Ranking antibody variants against a FeoA-like protein

The target is a ferrous iron transporter FeoA-like domain-containing protein from Eubacteriales, and the sequence used may be one domain of it. The site considered spans strands, helices and neighbouring loops. The binder is an antibody Fv, made of a heavy-chain (HC) and a light-chain (LC) variable domain.

Target sequence: MSLSDLQIGQSGVIQSISGNEKLAKRLLALGCLEGTEVKLKARSPFKDPLIITFRGFDLAIRKNDAKNIILA

Starting design: VH: QVQLVQSGAEVKKPGASVKVSCKASGYTFTNHFMHWVRQAPGQGLEWMGYILPKSGKTKYHQNFKDRVTMTRDTSISTAYMELSRLRSDDTAVYYCARRDLLLGLNKGFGYWGQGTTVTVSS VL: DIVMSQSPSSLSASVGDRVTITCKSSQSLSPDSSDEPLLAWYQQKPGKSPKLLIYWASKLESGVPDRFSGSGSGTDFTLTISSLQPEDFATYYCQQFLRGTTFGQGTKLEIK

Backbone model:
């Protein structure tokens, strides 16, 4: 149910975001909000970050922060 | 300012259906999930589900999944909740609600419709 | 579903009293070791829709008087009204929004 649960190449729609203010500011600045469709582009189980893409933009997200992004 | 204005009270017989509307204004309707919450007389709040107006994607609580349909008409910024095969214990006030956000972070339901009373009389 | 249990179900109090309402969740409402539990409190007066009072367990919503406070972490949460006013007689609900959403059953606060 979170961003951290996606498989590479899988998409989801953001239902809600929780977590720290720094993450929220990054996401808001890029328009990556509630209702945005995101796709997991890459991940490394041993290294941060996860790479998501939306509307042609790539964004790196820490594994721990990805748990706070709940998918619809 | 964000406003959610619901359709008027309904009286129904058991076995019928009811469709409640919720007209949104003061924000971009397609960008925010619309939630539905009901409250039986003297009882608490019960979450029923949500719809994302942009895509029409829905999620229903398992207690309602067989009987509820949530839809929307984006041209008039209106969400709908339809409950079928009504029983007397479906008598309740039905609310639409939208999340409030702080810097994109979920704060809970900051915006509520005025409620629609649905009475199912036998 | 995460079960939310409130207590008491109802209470009677007088203007000026300090009251405490508790809410327990069936699992922790903190995604990690952060201090931002995914819990809200609502006030509802008869015939009106609910009003958000407190978010993230302890943060006051804009325009809410500071006699309202929230505390707690993990599974145990408390709403406190330090000195009741006549307009505070209402029903209060907690809500979790960690996984889907569920509400506590409510606490009715009545005039003694």

All structures and binding outcomes here are computed predictions, and none comes from an assay. Binder residues carry the prefix HC or LC, while residues without a prefix belong to the target. Numbering runs sequentially along each chain and follows no antibody scheme. Each candidate is made from the current lead and compared with it, beginning with the starting design, which has no reliable placement on the target.

1. If HC F33H, in CDR-H1, were the only difference from the current lead, would binding remain the same? No, it is predicted to decrease. Histidine offers a smaller, more polar ring than phenylalanine, but neither version is placed with confidence, so no contact explains the decline. HC Phe33 stays.

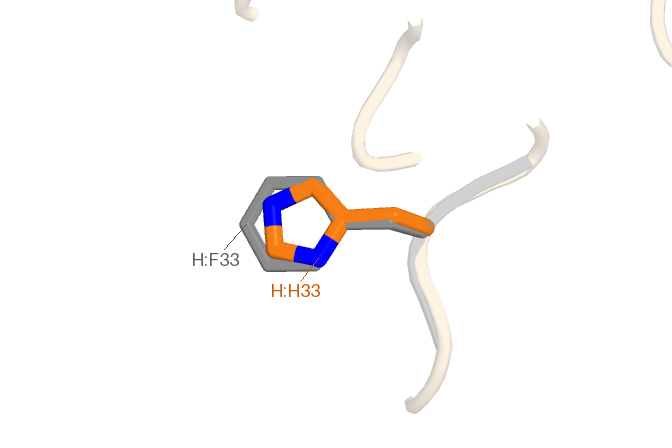
HC F33H, with the old binder laid onto the new pose, the old side chain gray and the new one orange; target residues, blue in other close-ups, are too distant to be drawn. Here and below, any dashes link polar atoms that lie close in one sampled model; a bond that most other predictions lack is treated as absent in the text.

2. Does HC L103P, in CDR-H3, make the antibody bind the target better? No, modelled binding is worse. The binding geometry is uncertain before and after. Proline restricts the backbone and removes its amide hydrogen, which may suit this loop poorly. The mutation is dropped.

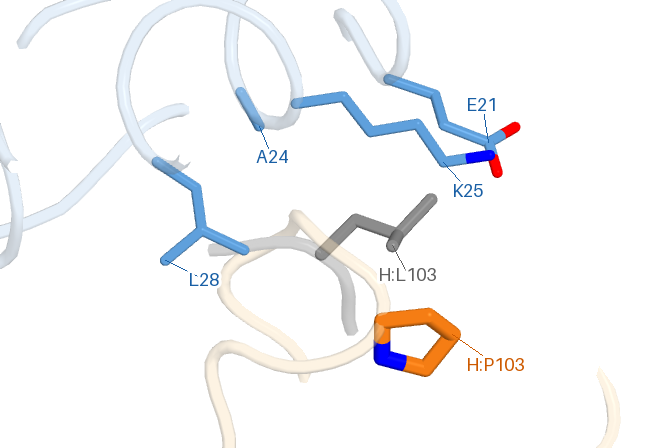
HC L103P, shown with target residues Glu21, Ala24, Lys25 and Leu28.

3. Is HC R99Y, also in CDR-H3, a neutral change as far as binding goes? No, it is predicted to be detrimental. A flexible, positively charged side chain becomes a neutral aromatic one, but without a dependable complex for either, the loss cannot be traced to a contact. The starting design remains the current lead.

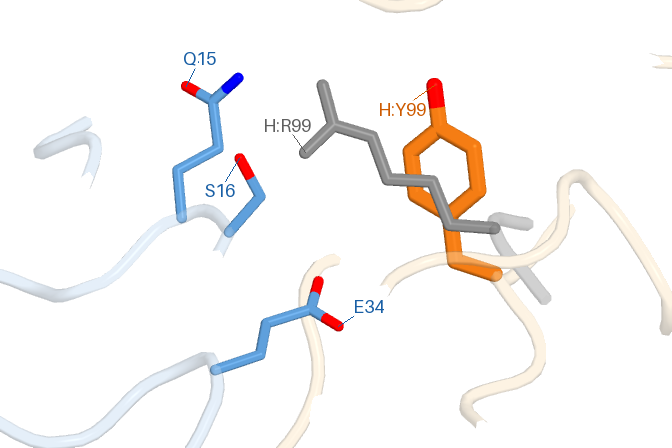
HC R99Y, shown with target residues Gln15, Ser16 and Glu34.

4. Which direction does binding move with HC L103Y? Sharply upward, in the prediction. With leucine the antibody has no settled position, whereas now HC Tyr103 rests against the helical residues Glu21 and Lys25. Both have stretches of hydrocarbon beneath their charged tips, so a broad ring with a polar hydroxyl plausibly suits them better than leucine or proline does. This candidate becomes the current lead.

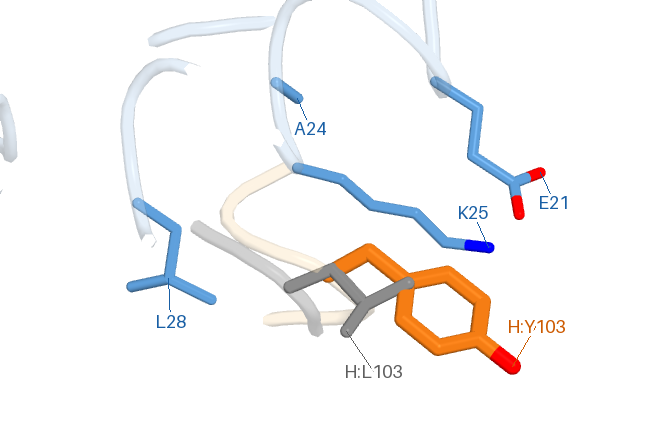
HC L103Y beside Glu21, Ala24, Lys25 and Leu28 of the target.

5. Is HC F33Y good or bad for binding? Bad, as computed. In the current lead, HC Phe33 lies against Ile14, Gln15, Glu34 and Ala72, and its backbone hydrogen-bonds to Glu34. Tyrosine keeps most of that packing and adds a hydrogen bond to the Ile14 backbone, but loses the Ala72 contact and the bond to Glu34. Making room for the hydroxyl may shift the ring from a better position. Phenylalanine is kept.

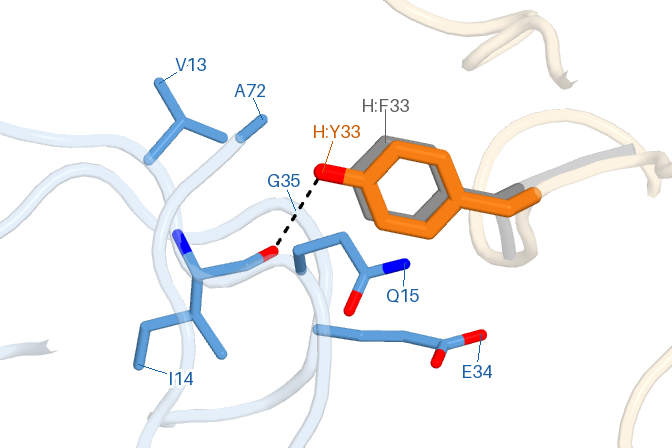
HC F33Y among target residues Val13, Ile14, Gln15, Glu34, Gly35 and Ala72.

6. Is binding better after HC N31R, in CDR-H1, or not? Not better; the prediction is about the same. HC Asn31 only grazes Glu34, and arginine merely brushes Leu33 and Glu34. A positive charge near a glutamate might look useful, but no salt bridge appears, perhaps because this position lies at the rim of the interface. The current lead is unchanged.

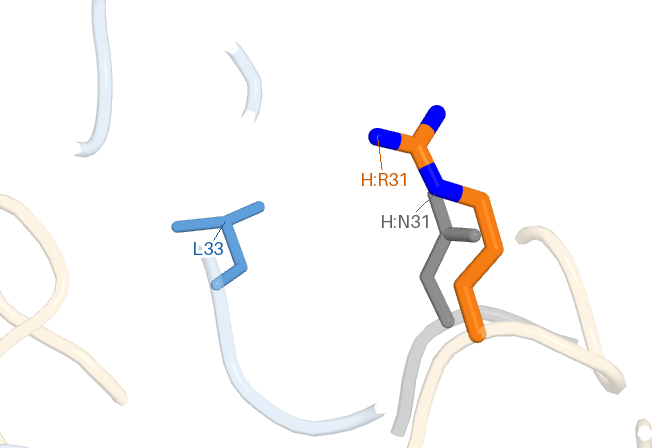
HC N31R, shown with Leu33 of the target.

7. If HC F33M were the only change to the current lead, would binding hold steady? No, it is predicted to fall steeply. The phenylalanine ring sits against Ile14, Gln15, Glu34 and Ala72, and with methionine the complex can no longer be modelled confidently. Hydrophobic character alone seems insufficient here, and a flat, rigid shape probably matters too. HC Phe33 stays.

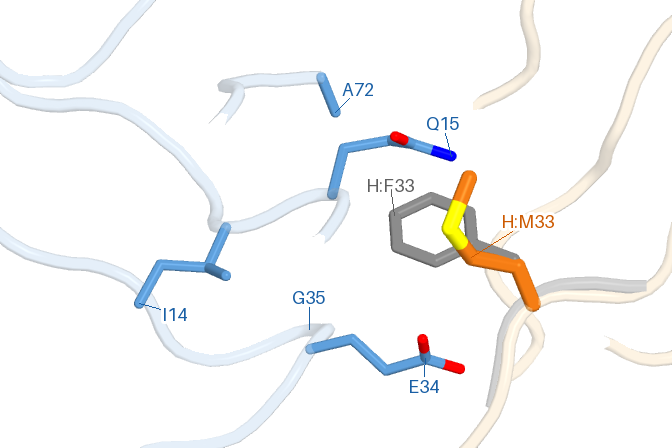
HC F33M laid onto the earlier design's pose, with target residues Ile14, Gln15, Glu34, Gly35 and Ala72.

8. Does HC Y50H, in CDR-H2, improve binding? No, predicted binding is much worse. HC Tyr50 contacts Gln15 and Ala72, whereas histidine reaches only Gln15, and HC Lys57 also loses its contact with Ala72. The smaller ring probably leaves the target's C-terminal end less well covered. Tyrosine is retained.

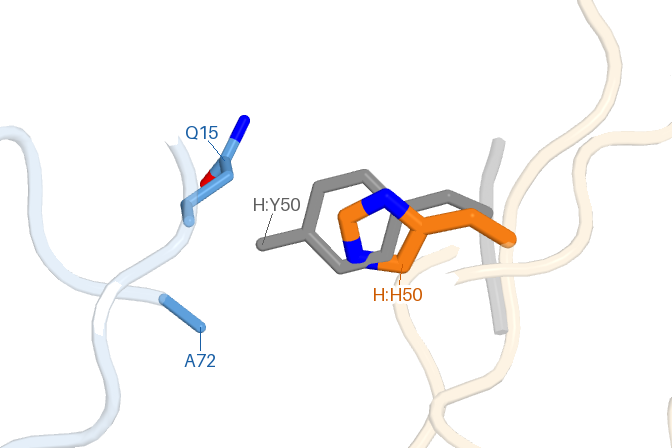
HC Y50H beside target residues Gln15 and Ala72.

9. Are HC K57M and HC L101Y, made together, neutral for binding? No, the pair is predicted to be beneficial. In CDR-H2, the contact of HC Lys57 with Ala72 gives way to HC Met57 against Val13, a reasonable hydrophobic match. In CDR-H3, HC Leu101 has no consistent partner, while HC Tyr101 lies against Glu34 and hydrogen-bonds to it. There are costs: HC Phe33 loses its Ile14 contact and its backbone bond to Glu34, and HC Arg99 loses its salt bridge with Glu34. The gains apparently outweigh them, though neither mutation can be credited alone. Both enter the current lead.

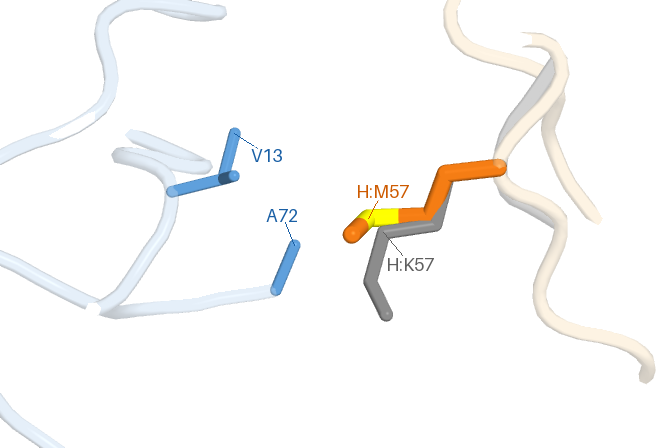
HC K57M, shown with target residues Val13 and Ala72.

10. Which way does binding move with HC R99T? Far downward, by the prediction. Even without its salt bridge, HC Arg99 hydrogen-bonds to the backbone of Gln15, and with threonine the antibody has no reliable placement. Threonine is probably too short to reach that strand. Arginine stays.

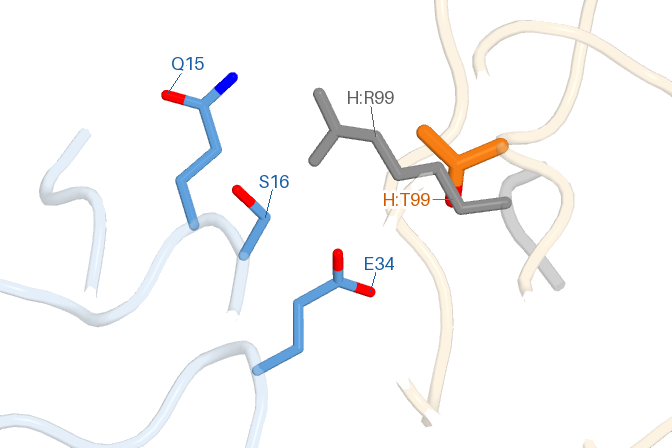
HC R99T with Gln15, Ser16 and Glu34 of the target.

11. Is HC L52F combined with HC R99V good or bad for binding? Very bad, as modelled. In the current lead, HC Leu52 of CDR-H2 rests on Gly35 and HC Arg99 bonds to the Gln15 backbone, but the candidate gives no trustworthy complex. Valine's side chain cannot donate a hydrogen bond, and phenylalanine may crowd Gly35. Since losing arginine alone is so costly in candidate 10, the pair says little about HC L52F itself. Neither mutation is kept.

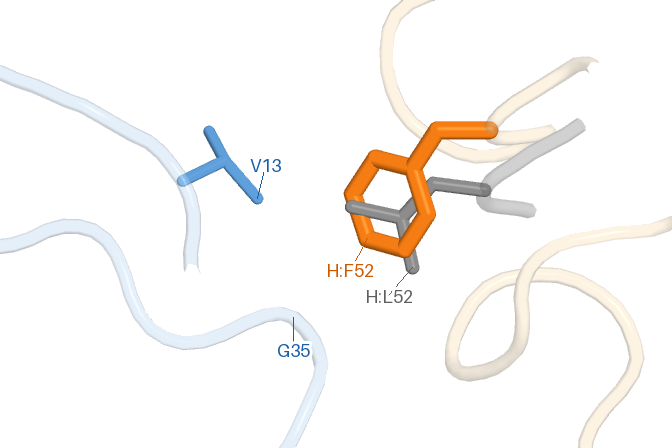
HC L52F beside target residues Val13 and Gly35.

12. Is binding better after HC Y50T together with HC R99K, or not? It is not; the prediction is far worse. The packing of HC Tyr50 against Gln15 dwindles to a glancing touch with threonine. HC Lys99 only skims Gln15, Ser16 and Glu34, without arginine's bond to the Gln15 backbone. HC Phe33 regains its backbone bond to Glu34, which does not make up the difference. Positive charge alone seems not to reproduce arginine's contact, although the loss cannot be apportioned between the mutations. Both are dropped.

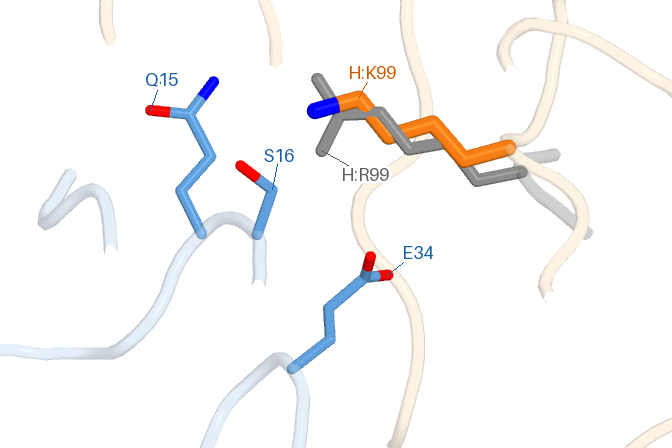
HC R99K, shown with target residues Gln15, Ser16 and Glu34.

13. If HC N106S, in CDR-H3, were the only difference, would binding remain the same? No, it is expected to decrease. Like asparagine, serine sits against Ser16 and forms a main-chain hydrogen bond with the Ile17 backbone. It also bonds to that backbone through its side chain, and HC Phe33 recovers its backbone bond to Glu34. These contacts do not explain the decline. HC Asn106 stays.

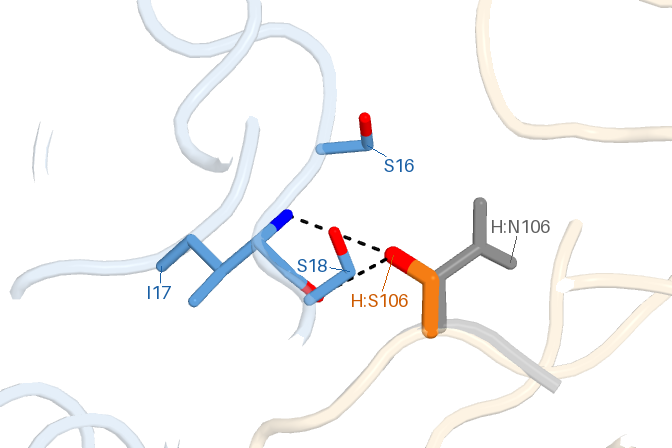
HC N106S alongside target residues Ser16, Ile17 and Ser18.

14. Does HC R99E make the antibody bind better? No, computed binding is much worse. Glutamate's carboxylate cannot donate the hydrogen bond that arginine gives to the Gln15 backbone, and the antibody's position becomes uncertain. Repulsion from Glu34 may contribute, but neutral threonine also fares very badly, so the loss of arginine's reach and bonding is the simpler inference. The current lead stands.

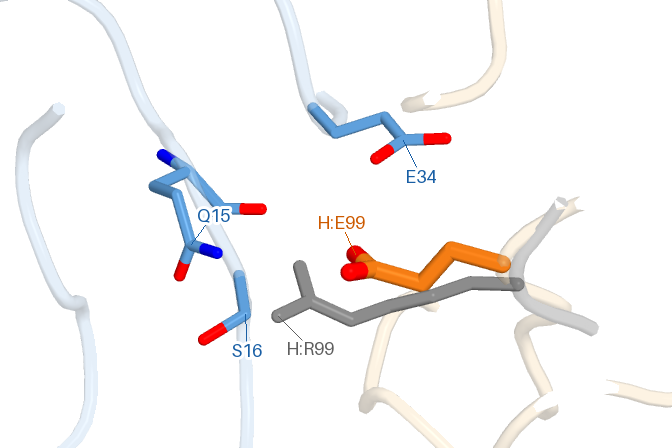
HC R99E laid onto the earlier design's pose, with target residues Gln15, Ser16 and Glu34.

15. Is the pairing of HC F33I and HC Y103V neutral for binding? No, it is predicted to be severely detrimental. In the current lead, HC Phe33 covers Gln15, Glu34 and Ala72, while HC Tyr103 lies on Glu21 and Lys25 and shares a backbone-to-backbone hydrogen bond with Lys25. With both rings replaced by smaller, branched side chains, no dependable arrangement emerges. Lost packing at either position could be responsible. Both aromatic residues stay.

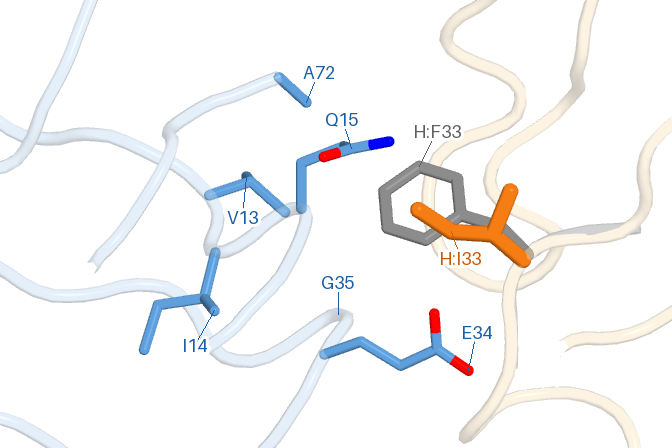
HC F33I laid onto the earlier design's pose, with target residues including Gln15, Glu34 and Ala72.

16. Which direction does binding move with LC P31Y, in CDR-L1? Hardly anywhere; the prediction stays about flat. LC Pro31 contacts Asn68, and tyrosine spreads over Lys67, Asn68 and Ile70. The contacts do not show why this wider coverage brings no gain, though giving up proline's rigidity might offset it. Proline is retained.

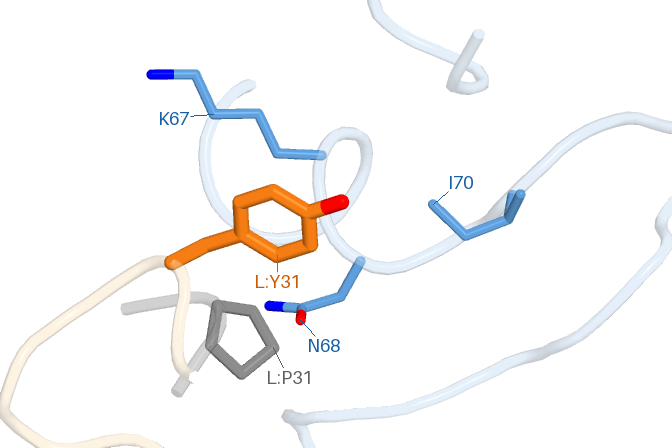
LC P31Y beside target residues Lys67, Asn68 and Ile70.

17. Is LC D32Y, at the next position in CDR-L1, good or bad for binding? Good, as predicted. LC Asp32 scarcely reaches Asn64, whereas LC Tyr32 lies along the helical residues Asn64, Lys67 and Asn68, with its backbone hydrogen-bonded to Asn68. LC Pro31 gives up its Asn68 contact, and HC Tyr50 meets Ala72 again. The large ring probably covers this polar helix better than a short carboxylate can. This candidate becomes the current lead.

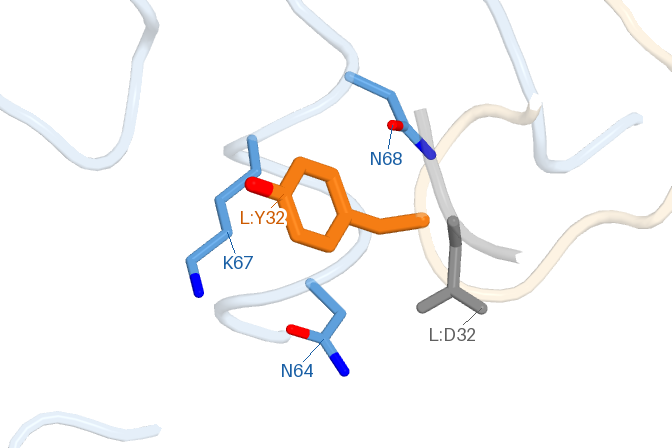
LC D32Y beside target residues Asn64, Lys67 and Asn68.

Candidate 17 ranks highest in the series. It carries HC K57M, HC L101Y, HC L103Y and LC D32Y, has a confidently modelled interface, and is predicted to bind far better than the starting design.

Final design: VH: QVQLVQSGAEVKKPGASVKVSCKASGYTFTNHFMHWVRQAPGQGLEWMGYILPKSGMTKYHQNFKDRVTMTRDTSISTAYMELSRLRSDDTAVYYCARRDYLYGLNKGFGYWGQGTTVTVSS VL: DIVMSQSPSSLSASVGDRVTITCKSSQSLSPYSSDEPLLAWYQQKPGKSPKLLIYWASKLESGVPDRFSGSGSGTDFTLTISSLQPEDFATYYCQQFLRGTTFGQGTKLEIK

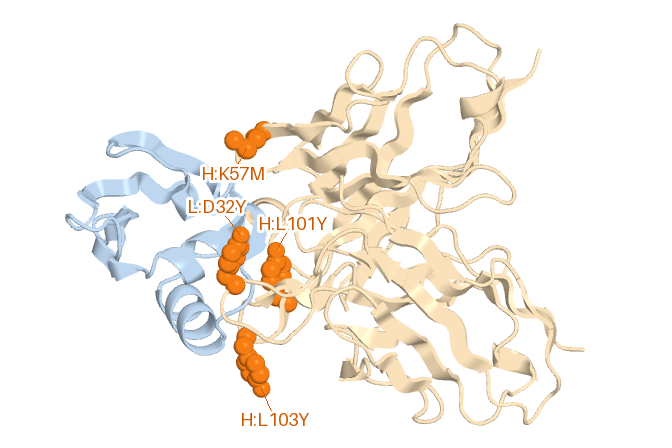
The whole final complex, with the target pale blue, the binder pale orange and the side chains that differ from the start as orange spheres.

Against this target, the predictions favor aromatic packing combined with specific hydrogen bonds to the backbone. Along the strand from Val13 to Ile17, they favor arginine at HC position 99, which bonds to both the backbone and side chain of Gln15 in the final design. They also prefer phenylalanine at HC position 33 and tyrosine at HC position 50 over Gln15 and Ala72, and asparagine at HC position 106 beside Ser16 and Ile17. On the helices, they favor tyrosine at HC position 103 against Glu21 and Lys25, and at LC position 32 against Asn64, Lys67 and Asn68. Hydrophobic HC Met57 on Val13 and hydrogen-bonding HC Tyr101 at Glu34 are supported as a pair.

Other modelled contacts complete the interface, though no candidate tests them alone. HC His32 bonds to Glu34, HC Leu52 and HC Lys54 meet Gly35, HC Leu105 lies across Ile17, Ser18, Glu21 and Ala24, and LC Ser34 and LC Leu38 cover Gly19 and Ser18 respectively.

The predictions argue against replacing HC Arg99, shrinking the interface rings or swapping them for aliphatic side chains, and adding a hydroxyl to HC Phe33. The larger side chains tried at HC position 31 and LC position 31 bring no clear benefit, and a new hydrogen bond or wider contact does not by itself ensure better predicted binding.